Q: How does a binder cover a site made largely of greasy helical side chains, yet bordered by charges and loops whose backbone needs hydrogen-bond partners? The target is Centromere protein X from Daphnia, and the design is a 66-residue minibinder.

Target sequence: MDSYEDIFERKKSAVKFKEGLIHELMKMYTTNHKTKIGNEAVTAVNEIMLKFLNEVVWRAMNQAHNEGLNNVNLDNIEKILPQLLLDFA

Starting binder: SKLEILKEFYEESAAFLEAKADDNPIDADEVYRVLLFMLGGSVTEEEVLEAARAGREEIERRRRRQ

A model of the two together, with the target as the first chain:
């Protein structure tokens, strides 16, 4: 609860997934069930995906910083992804 | 269409990463693939790669207009 959206408040009007896009993605993955997807569920998924992206950014930049403040590249992302996927699973 | 939805998702993911990593570009292709993997496996690798290519082209088109 403490580490939420100071960053997102400065960018809240500029950087956020469109709710319609999230809704379409969710429909793409629920074809086996004619599950009704409520607006609250779409909003929650949107927030989780933004949290995941923010975590990718923080971990990748931290990895690059530890290696000498170079560009964040594919190698940096590949180093943090296995643990990130375990943490979100 | 599926391709258009996946392309738009790439564009928005990449825009978020670019905004957060202004001095240190983050590889949007890899993050995009991970995001789709987390959502589940109803897309093929070829569909993912085509959507990423189309999204990269659209992003470059927008930059040239500036």
């Amino acid at each position: 609860m403490d580490s939420y959206e100071d960053i997102f408040e400065r960018k809240k009007s500029a950087v956020k997934f469109k709710e319609g896009l999230i809704h379409e993605l969710m429909k793409m993955y629920t074809t086996n069930h004619k599950t009704k997807i409520g607006n609250e569920a779409v909003t929650a998924v949107n927030e989780i995906m933004l949290k995941f992206l923010n975590e990718v950014v923080w971990r990748a930049m931290n990895q690059a910083h530890n290696e000498g403040l170079n560009n964040v590249n594919l190698d940096n992302i590949e180093k943090i992804l296995p643990q990130l996927l375990l943490d979100f699973a | 269409s599926k391709l258009e939805i996946l392309k738009e998702f790439y564009e928005e993911s990449a825009a978020f990463l670019e905004a957060k990593a202004d001095d240190n570009p983050i590889d949007a292709d890899e993050v995009y693939r991970v995001l789709l993997f987390m959502l589940g496996g109803s897309v093929t690798e070829e569909e993912v790669l085509e959507a990423a290519r189309a999204g990269r082209e659209e992003i470059e088109r927008r930059r040239r207009r500036q």

A: It has to match both shape and polarity. Every structure and binding outcome here is a computed prediction; none is measured.

Q: The first candidate is F16H/K20M. In the binder's first helix, Phe16 touches target Val15, Leu50, Leu53 and Asn54, and Lys20 touches target Val57. Is it predicted to bind more tightly than the start?

A: Yes, predicted binding is tighter, and it becomes the running best. His16 lies against target Val15, Phe17 and Leu53, while Met20 spreads across target Phe8, Ser13, Leu53, Asn54 and Val57. Methionine plausibly suits this largely nonpolar patch better than lysine, though neither substitution is isolated.

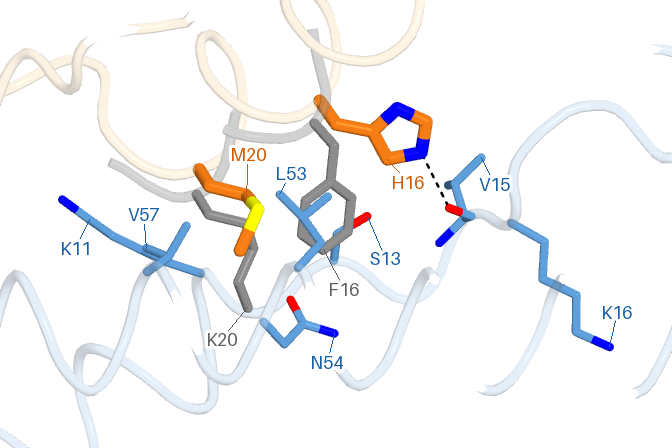
K20M and F16H near target Val15, Leu53 and Val57, with old side chains gray, new ones orange and target residues blue. Each close-up shows one of several predicted models, with close polar atoms joined by dashes; some don't hold up in repeat predictions, and the text doesn't count them.

Q: The next candidate is K2R/D27E/E30V. Binder Lys2 touches target Met28, Asp27 grazes target Leu74 and Ile77, and Glu30 rests on that pair near target Glu78. Should I expect a boost?

A: Yes, a boost is predicted, and all three carry forward. Arg2 keeps Met28. Glu27 hydrogen-bonds to target Asn71 and pairs backbones with Val72, while Val30 meets target Val72, Asn73 and Ile77. Relieving repulsion from Glu78 and securing the loop may both help.

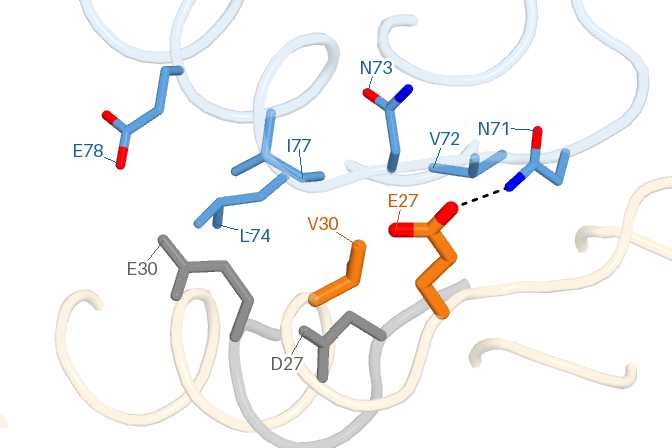
E30V and D27E beside target Asn71, Val72, Ile77 and Glu78.

Q: Is D23L/G41P expected to increase affinity? In the binder's loops, Asp23 only brushes target Asn70, and Gly41 has no lasting partner.

A: No; a decrease is expected, so the running best stands. Leu23 reaches target Tyr4, Ile7 and Met61, and Pro41 stays unengaged. Binder His16 and Glu27 lose their hydrogen bonds to target Val15 and Asn71, which may outweigh the new packing.

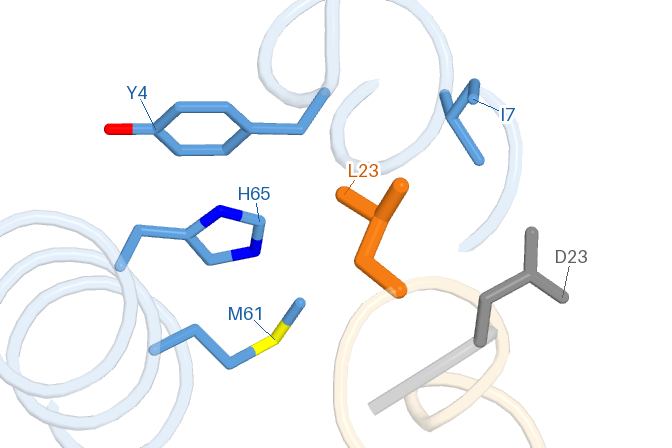
D23L with target Tyr4, Ile7, Met61 and His65.

Q: For E12Q/H16L/M38L, which way does predicted binding move? Binder Glu12 forms a salt bridge with target Lys18, His16 hydrogen-bonds to target Ser13 and Val15 amid nonpolar neighbours, and Met38 touches target Met49 and Phe52.

A: Upward: predicted binding improves, making this the running best. Gln12 gives up the salt bridge but still hydrogen-bonds to the Lys18 backbone. Leu16 nestles against target Ala14 through Phe17, Leu50 and Leu53, while Leu38 keeps only Phe52. Leucine's fit in that greasy pocket is a likely contributor, though the three effects cannot be separated.

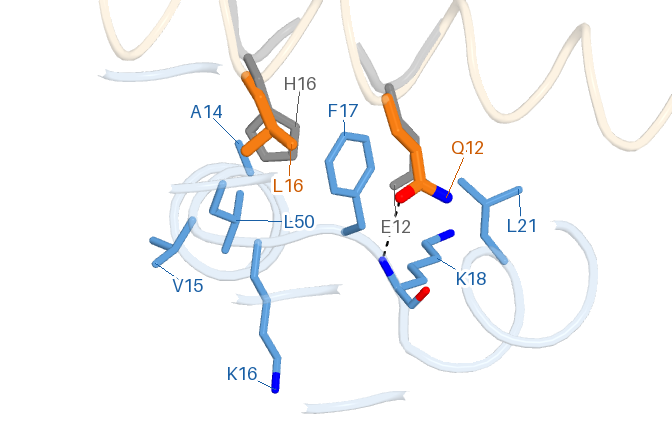
H16L and E12Q among target Val15, Phe17, Lys18 and Leu50.

Q: Binder Asp23 now has no regular partner, and Ser42 touches target Tyr29. Should I worry that D23L/S42G might wreck binding?

A: Binding is predicted to worsen, yes, and the pair is dropped. Leu23 finds target Val72 and Ile77, but Gly42 leaves Tyr29, and binder Asn24 and Pro25 lose target Met61 and Asn71. Leu23 has now appeared in two declining candidates, suggesting that it unsettles the loop.

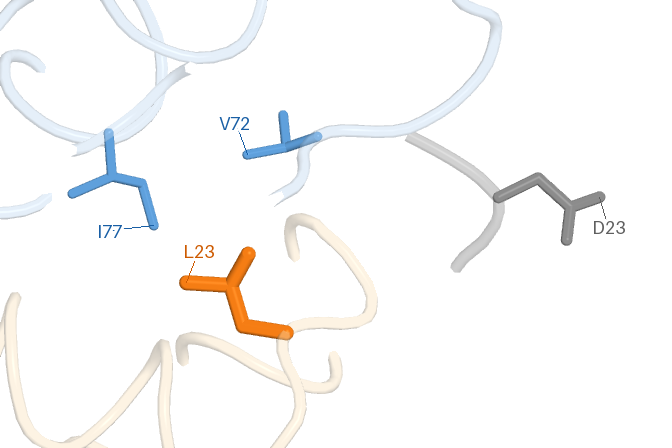
D23L near target Val72 and Ile77, with the old binder laid onto the new pose.

Q: Is Q12F/P25L worth pursuing? Binder Gln12 touches target Phe17 and Leu21 and bonds to the Lys18 backbone; Pro25 touches target Asn71 and pairs backbones with Val72.

A: No, it is predicted to bind far worse and is set aside. No reliable bound arrangement emerges, so new contacts are unknown. Phenylalanine lacks glutamine's hydrogen-bonding amide, and losing proline may loosen the loop.

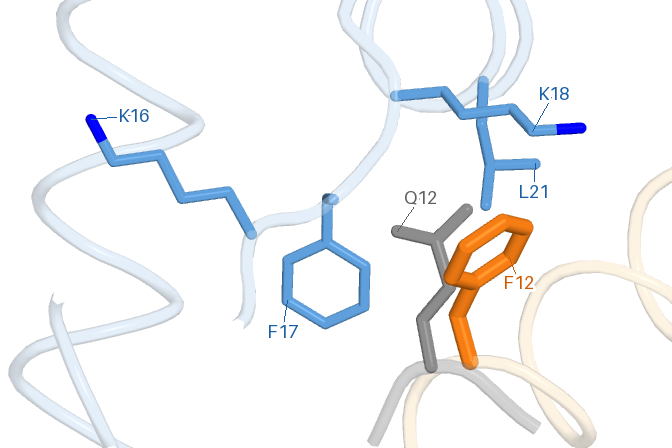
Q12F beside target Lys16, Phe17, Lys18 and Leu21.

Q: Is L16H/N24A predicted to bind more tightly than the running best? Binder Leu16 fills the pocket around target Phe17 and Leu50, and Asn24 touches target Met61 and hydrogen-bonds to His65.

A: No; modelled binding is weaker, and neither is kept. His16 hydrogen-bonds to target Val15 and Asn54 but loses Ala14, Lys16 and Phe17. Ala24 merely skims the target loop from Asn70 to Val72. The new polar bonds apparently fail to repay what both positions give up.

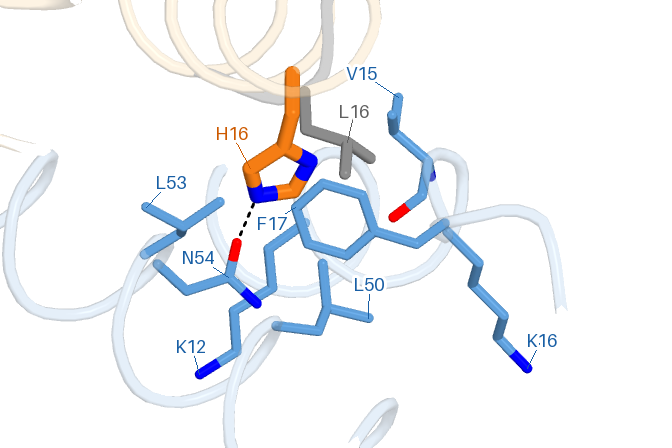
L16H among target Val15, Phe17, Leu50, Leu53 and Asn54.

Q: Should I expect L6Y/L17Y/L38A to boost binding? Binder Leu6 touches target Met28, Leu17 touches target Leu53 and Val57, and Leu38 touches target Phe52.

A: No, expect a steep decline; the running best stays. The binder cannot be placed with confidence, so explanations are tentative: the tyrosines may crowd the interface, while alanine probably falls short of Phe52.

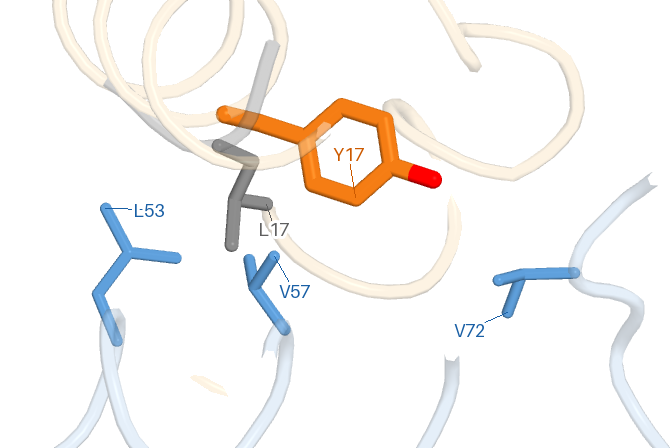
L17Y near target Leu53, Val57 and Val72.

Q: Is L6A/G40S expected to increase affinity? Binder Leu6 leans on target Met28, and Gly40 grazes target Tyr29.

A: No; a large decrease is expected, and both are discarded. The complex is too uncertain to read contacts from. Alanine may leave Met28 uncovered, or serine may disfavor a turn that glycine permits.

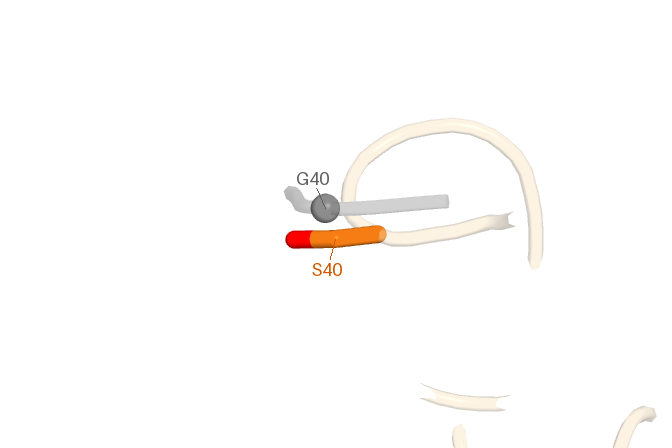
G40S, with no target residue close enough to be drawn.

Q: Which direction does modelled binding take with I5R/E27F/R33Q? Binder Ile5 touches target Glu24, Leu25 and Met28. Glu27 holds target Val72 and Asn73, and Arg33, in the second helix, lies along target Leu74 and Leu81 with a salt bridge to Glu78.

A: Sharply downward in the prediction, so nothing carries forward. There is no trustworthy pose to inspect. Placing a charge against Leu25 and Met28 could be costly, as could removing the charge that pairs with Glu78.

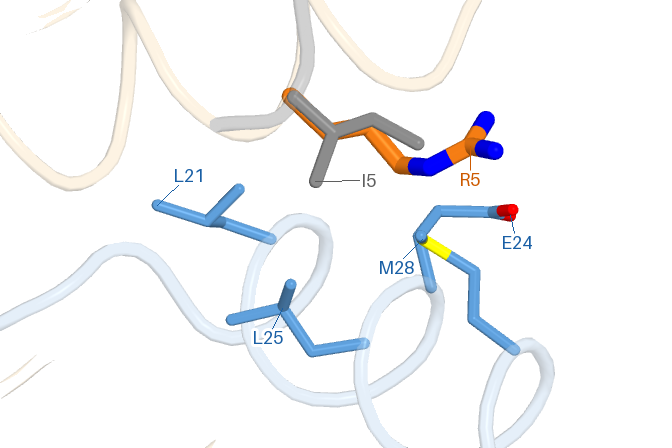
I5R beside target Leu21, Glu24, Leu25 and Met28.

Q: I'm worried L16H/I26V/F37H might hurt binding. Should I be? Binder Leu16 occupies its pocket, Ile26 touches target Val72, and Phe37 touches target Phe52 and Leu85.

A: Yes, binding is predicted to worsen greatly, and the running best holds. No dependable placement results, but putting two polar histidines against nonpolar patches is a plausible cause.

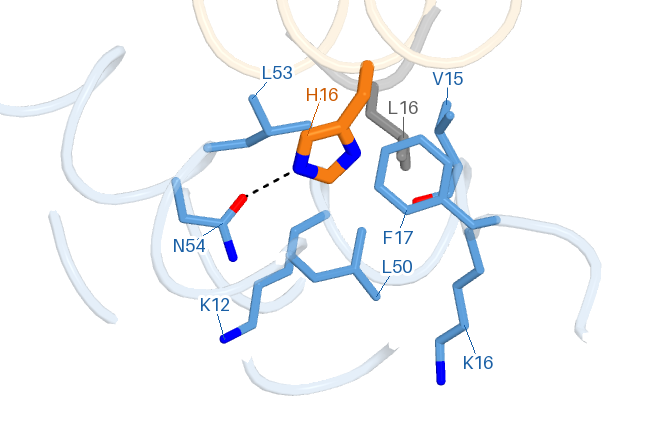
L16H with target Val15, Phe17, Leu50 and Leu53.

Q: Is L17V/V30D/R33S worth pursuing? Binder Leu17 meets target Leu53 and Val57, Val30 meets target Val72, Asn73 and Ile77, and Arg33 pairs with target Glu78.

A: No, computed binding is far worse, and it is dropped. Val17 scarcely reaches its partners, and Ser33 loses hold of the target. Asp30 hydrogen-bonds to the backbone of target Leu74, but binder Glu27 loses its pairing with Val72. Shortened side chains and an acid returned near Glu78 probably share the blame.

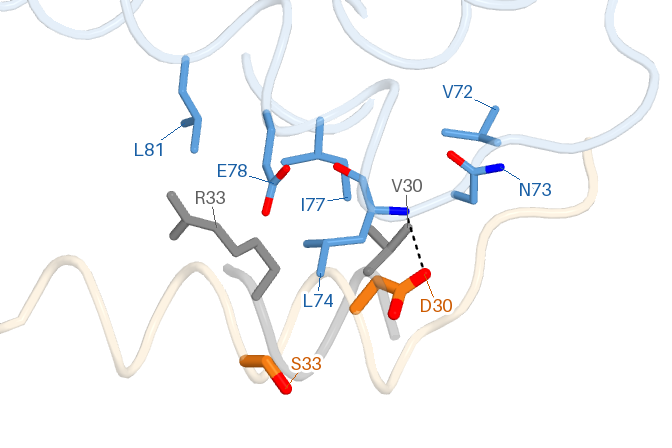
V30D and R33S near target Val72, Leu74, Ile77 and Glu78.

Q: Is I5L/L16P/L39Y expected to bind more tightly than the running best? Binder Ile5 sits against target Glu24, Leu25 and Met28, Leu16 is in its pocket, and Leu39 touches target Tyr29, also bonding to it through its own backbone.

A: No; predicted binding is much weaker, and none is retained. The bound geometry is unresolved. Proline is a natural suspect because it interrupts helical hydrogen bonding, though the other substitutions may contribute.

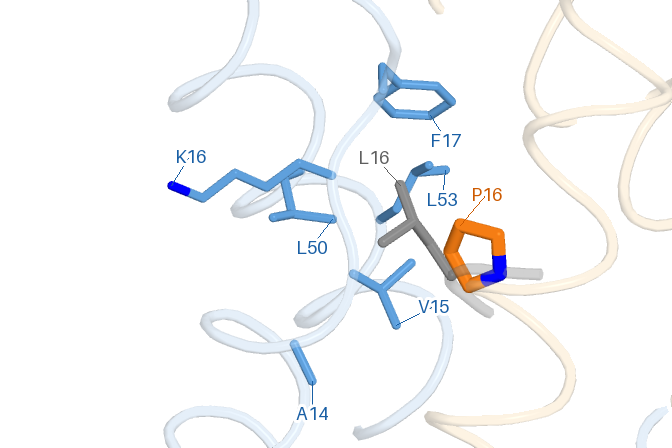
L16P among target Val15, Phe17, Leu50 and Leu53.

Q: Should I expect a boost from S13I/A19V/N24V? Binder Ser13 brushes target Phe17, Ala19 has no consistent contact, and Asn24 engages target Met61 and His65.

A: Yes, a boost is expected, and this becomes the running best. Ile13 now rests against Phe17, while Val19 still has no steady partner. Val24 keeps Met61 and trades the His65 hydrogen bond for contact with target Asn71. Added nonpolar coverage may explain the gain.

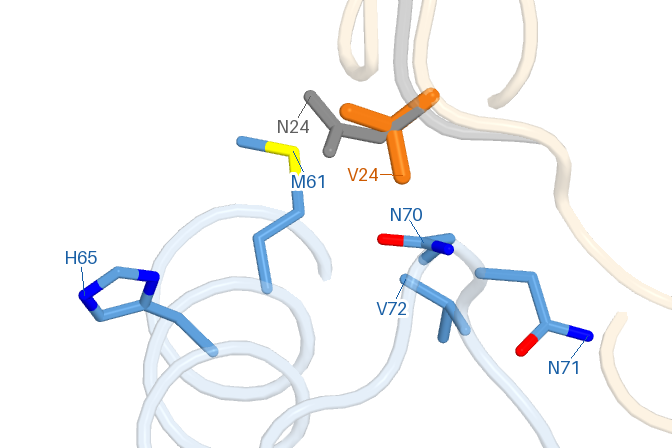
N24V beside target Met61, His65 and Asn71.

Q: Is L6F/S42G expected to increase affinity? Binder Leu6 touches target Met28, and Ser42 touches target Tyr29.

A: Yes, an increase is expected, and both are kept. Phe6 still meets Met28, and Gly42 lets go of Tyr29, so the contacts offer no clear explanation. The ring may cover methionine better. S42G also appears in an earlier declining candidate, leaving its own effect uncertain.

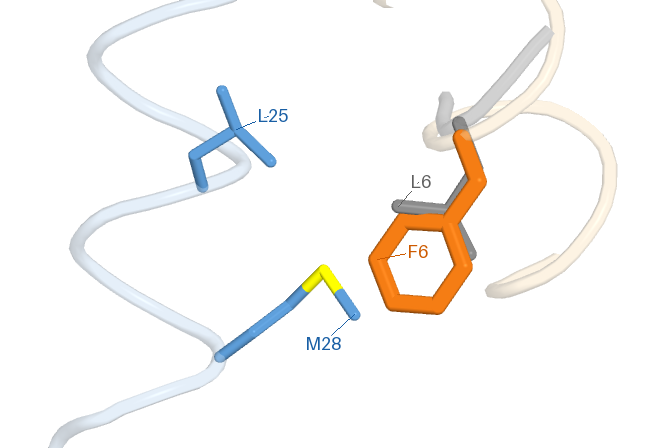
L6F near target Leu25 and Met28.

Q: For F37V/L38M, which way does predicted binding move? Binder Phe37 touches target Phe52 and Leu85, and Leu38 touches Phe52.

A: Upward: modelled binding improves, giving a new running best. Val37 keeps both partners, and the restored Met38 reaches target Met49 as well as Phe52, although binder Glu8 loses its salt bridge with target Lys18. A small side chain beside a flexible one may fit better around Phe52.

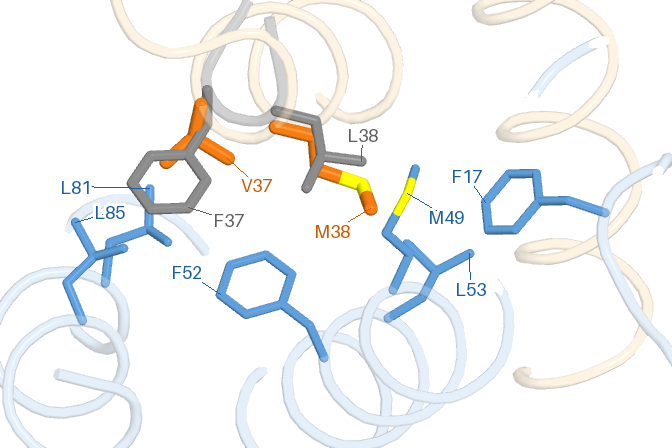
L38M and F37V among target Met49, Phe52 and Leu85.

Q: Should I worry that F9Y/L16I/V24F might wreck binding? Binder Phe9 touches target Phe17, Leu21, Leu25 and Met49, Leu16 fills its pocket, and Val24 touches target Met61 and Asn71.

A: No, the prediction leaves binding about the same, and the running best stays. Tyr9 and Ile16 keep the same partners. Phe24 adds target Ala64, His65, Asn70 and Val72, while binder Arg2 and Asp29 lose target Met28 and Leu74. Gains and losses may cancel.

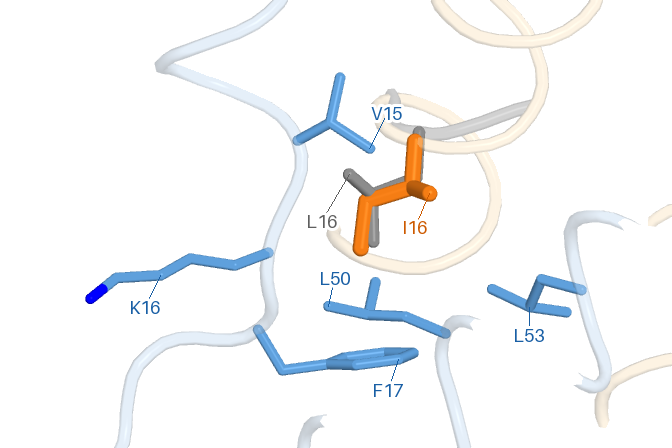
L16I with target Val15, Phe17, Leu50 and Leu53.

Q: Which design is best overall?

A: The one reached with F37V/L38M, which has a confidently modelled interface and is predicted to bind far better than the start. It carries K2R/L6F/E12Q/S13I/F16L/A19V/K20M/N24V/D27E/E30V/F37V/S42G, with position 38 back at methionine.

Final binder: SRLEIFKEFYEQIAALLEVMADDVPIEADVVYRVLLVMLGGGVTEEEVLEAARAGREEIERRRRRQ

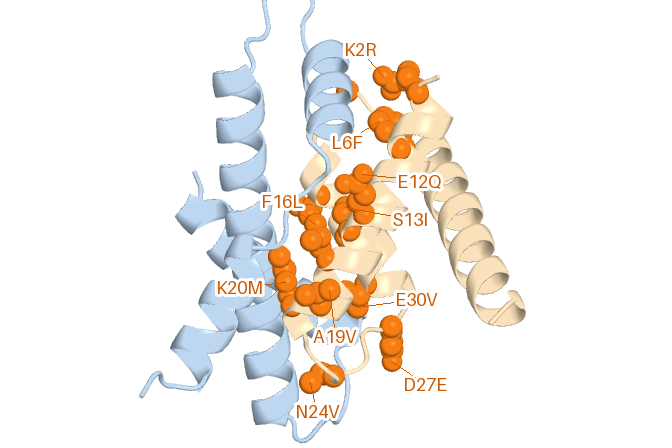
The whole final complex, with the target pale blue, the binder pale orange and side chains that differ from the start as orange spheres.

Q: What does this target want from a binder?

A: The predictions favor a continuous nonpolar face on the first helix: Ile5 and Phe6 over target Met28, Phe9 and Ile13 at target Phe17, and Leu16, Leu17 and Met20 around target Leu53. On the second helix, they favor Val30 against target Ile77, with Val37 and Met38 at target Phe52.

They also favor a few polar anchors: Gln12 to the backbone of target Lys18, Arg33 to target Glu78, and the backbones of Pro25 and Glu27 to target Val72.

Because the substitutions come in groups, individual warnings are inferences. Still, the predictions argue against an acid at binder position 30, leucine at 23, proline within the first helix, and polar or very small side chains on the greasy face. Extra nonpolar contact seems a poor trade when it costs the polar anchors.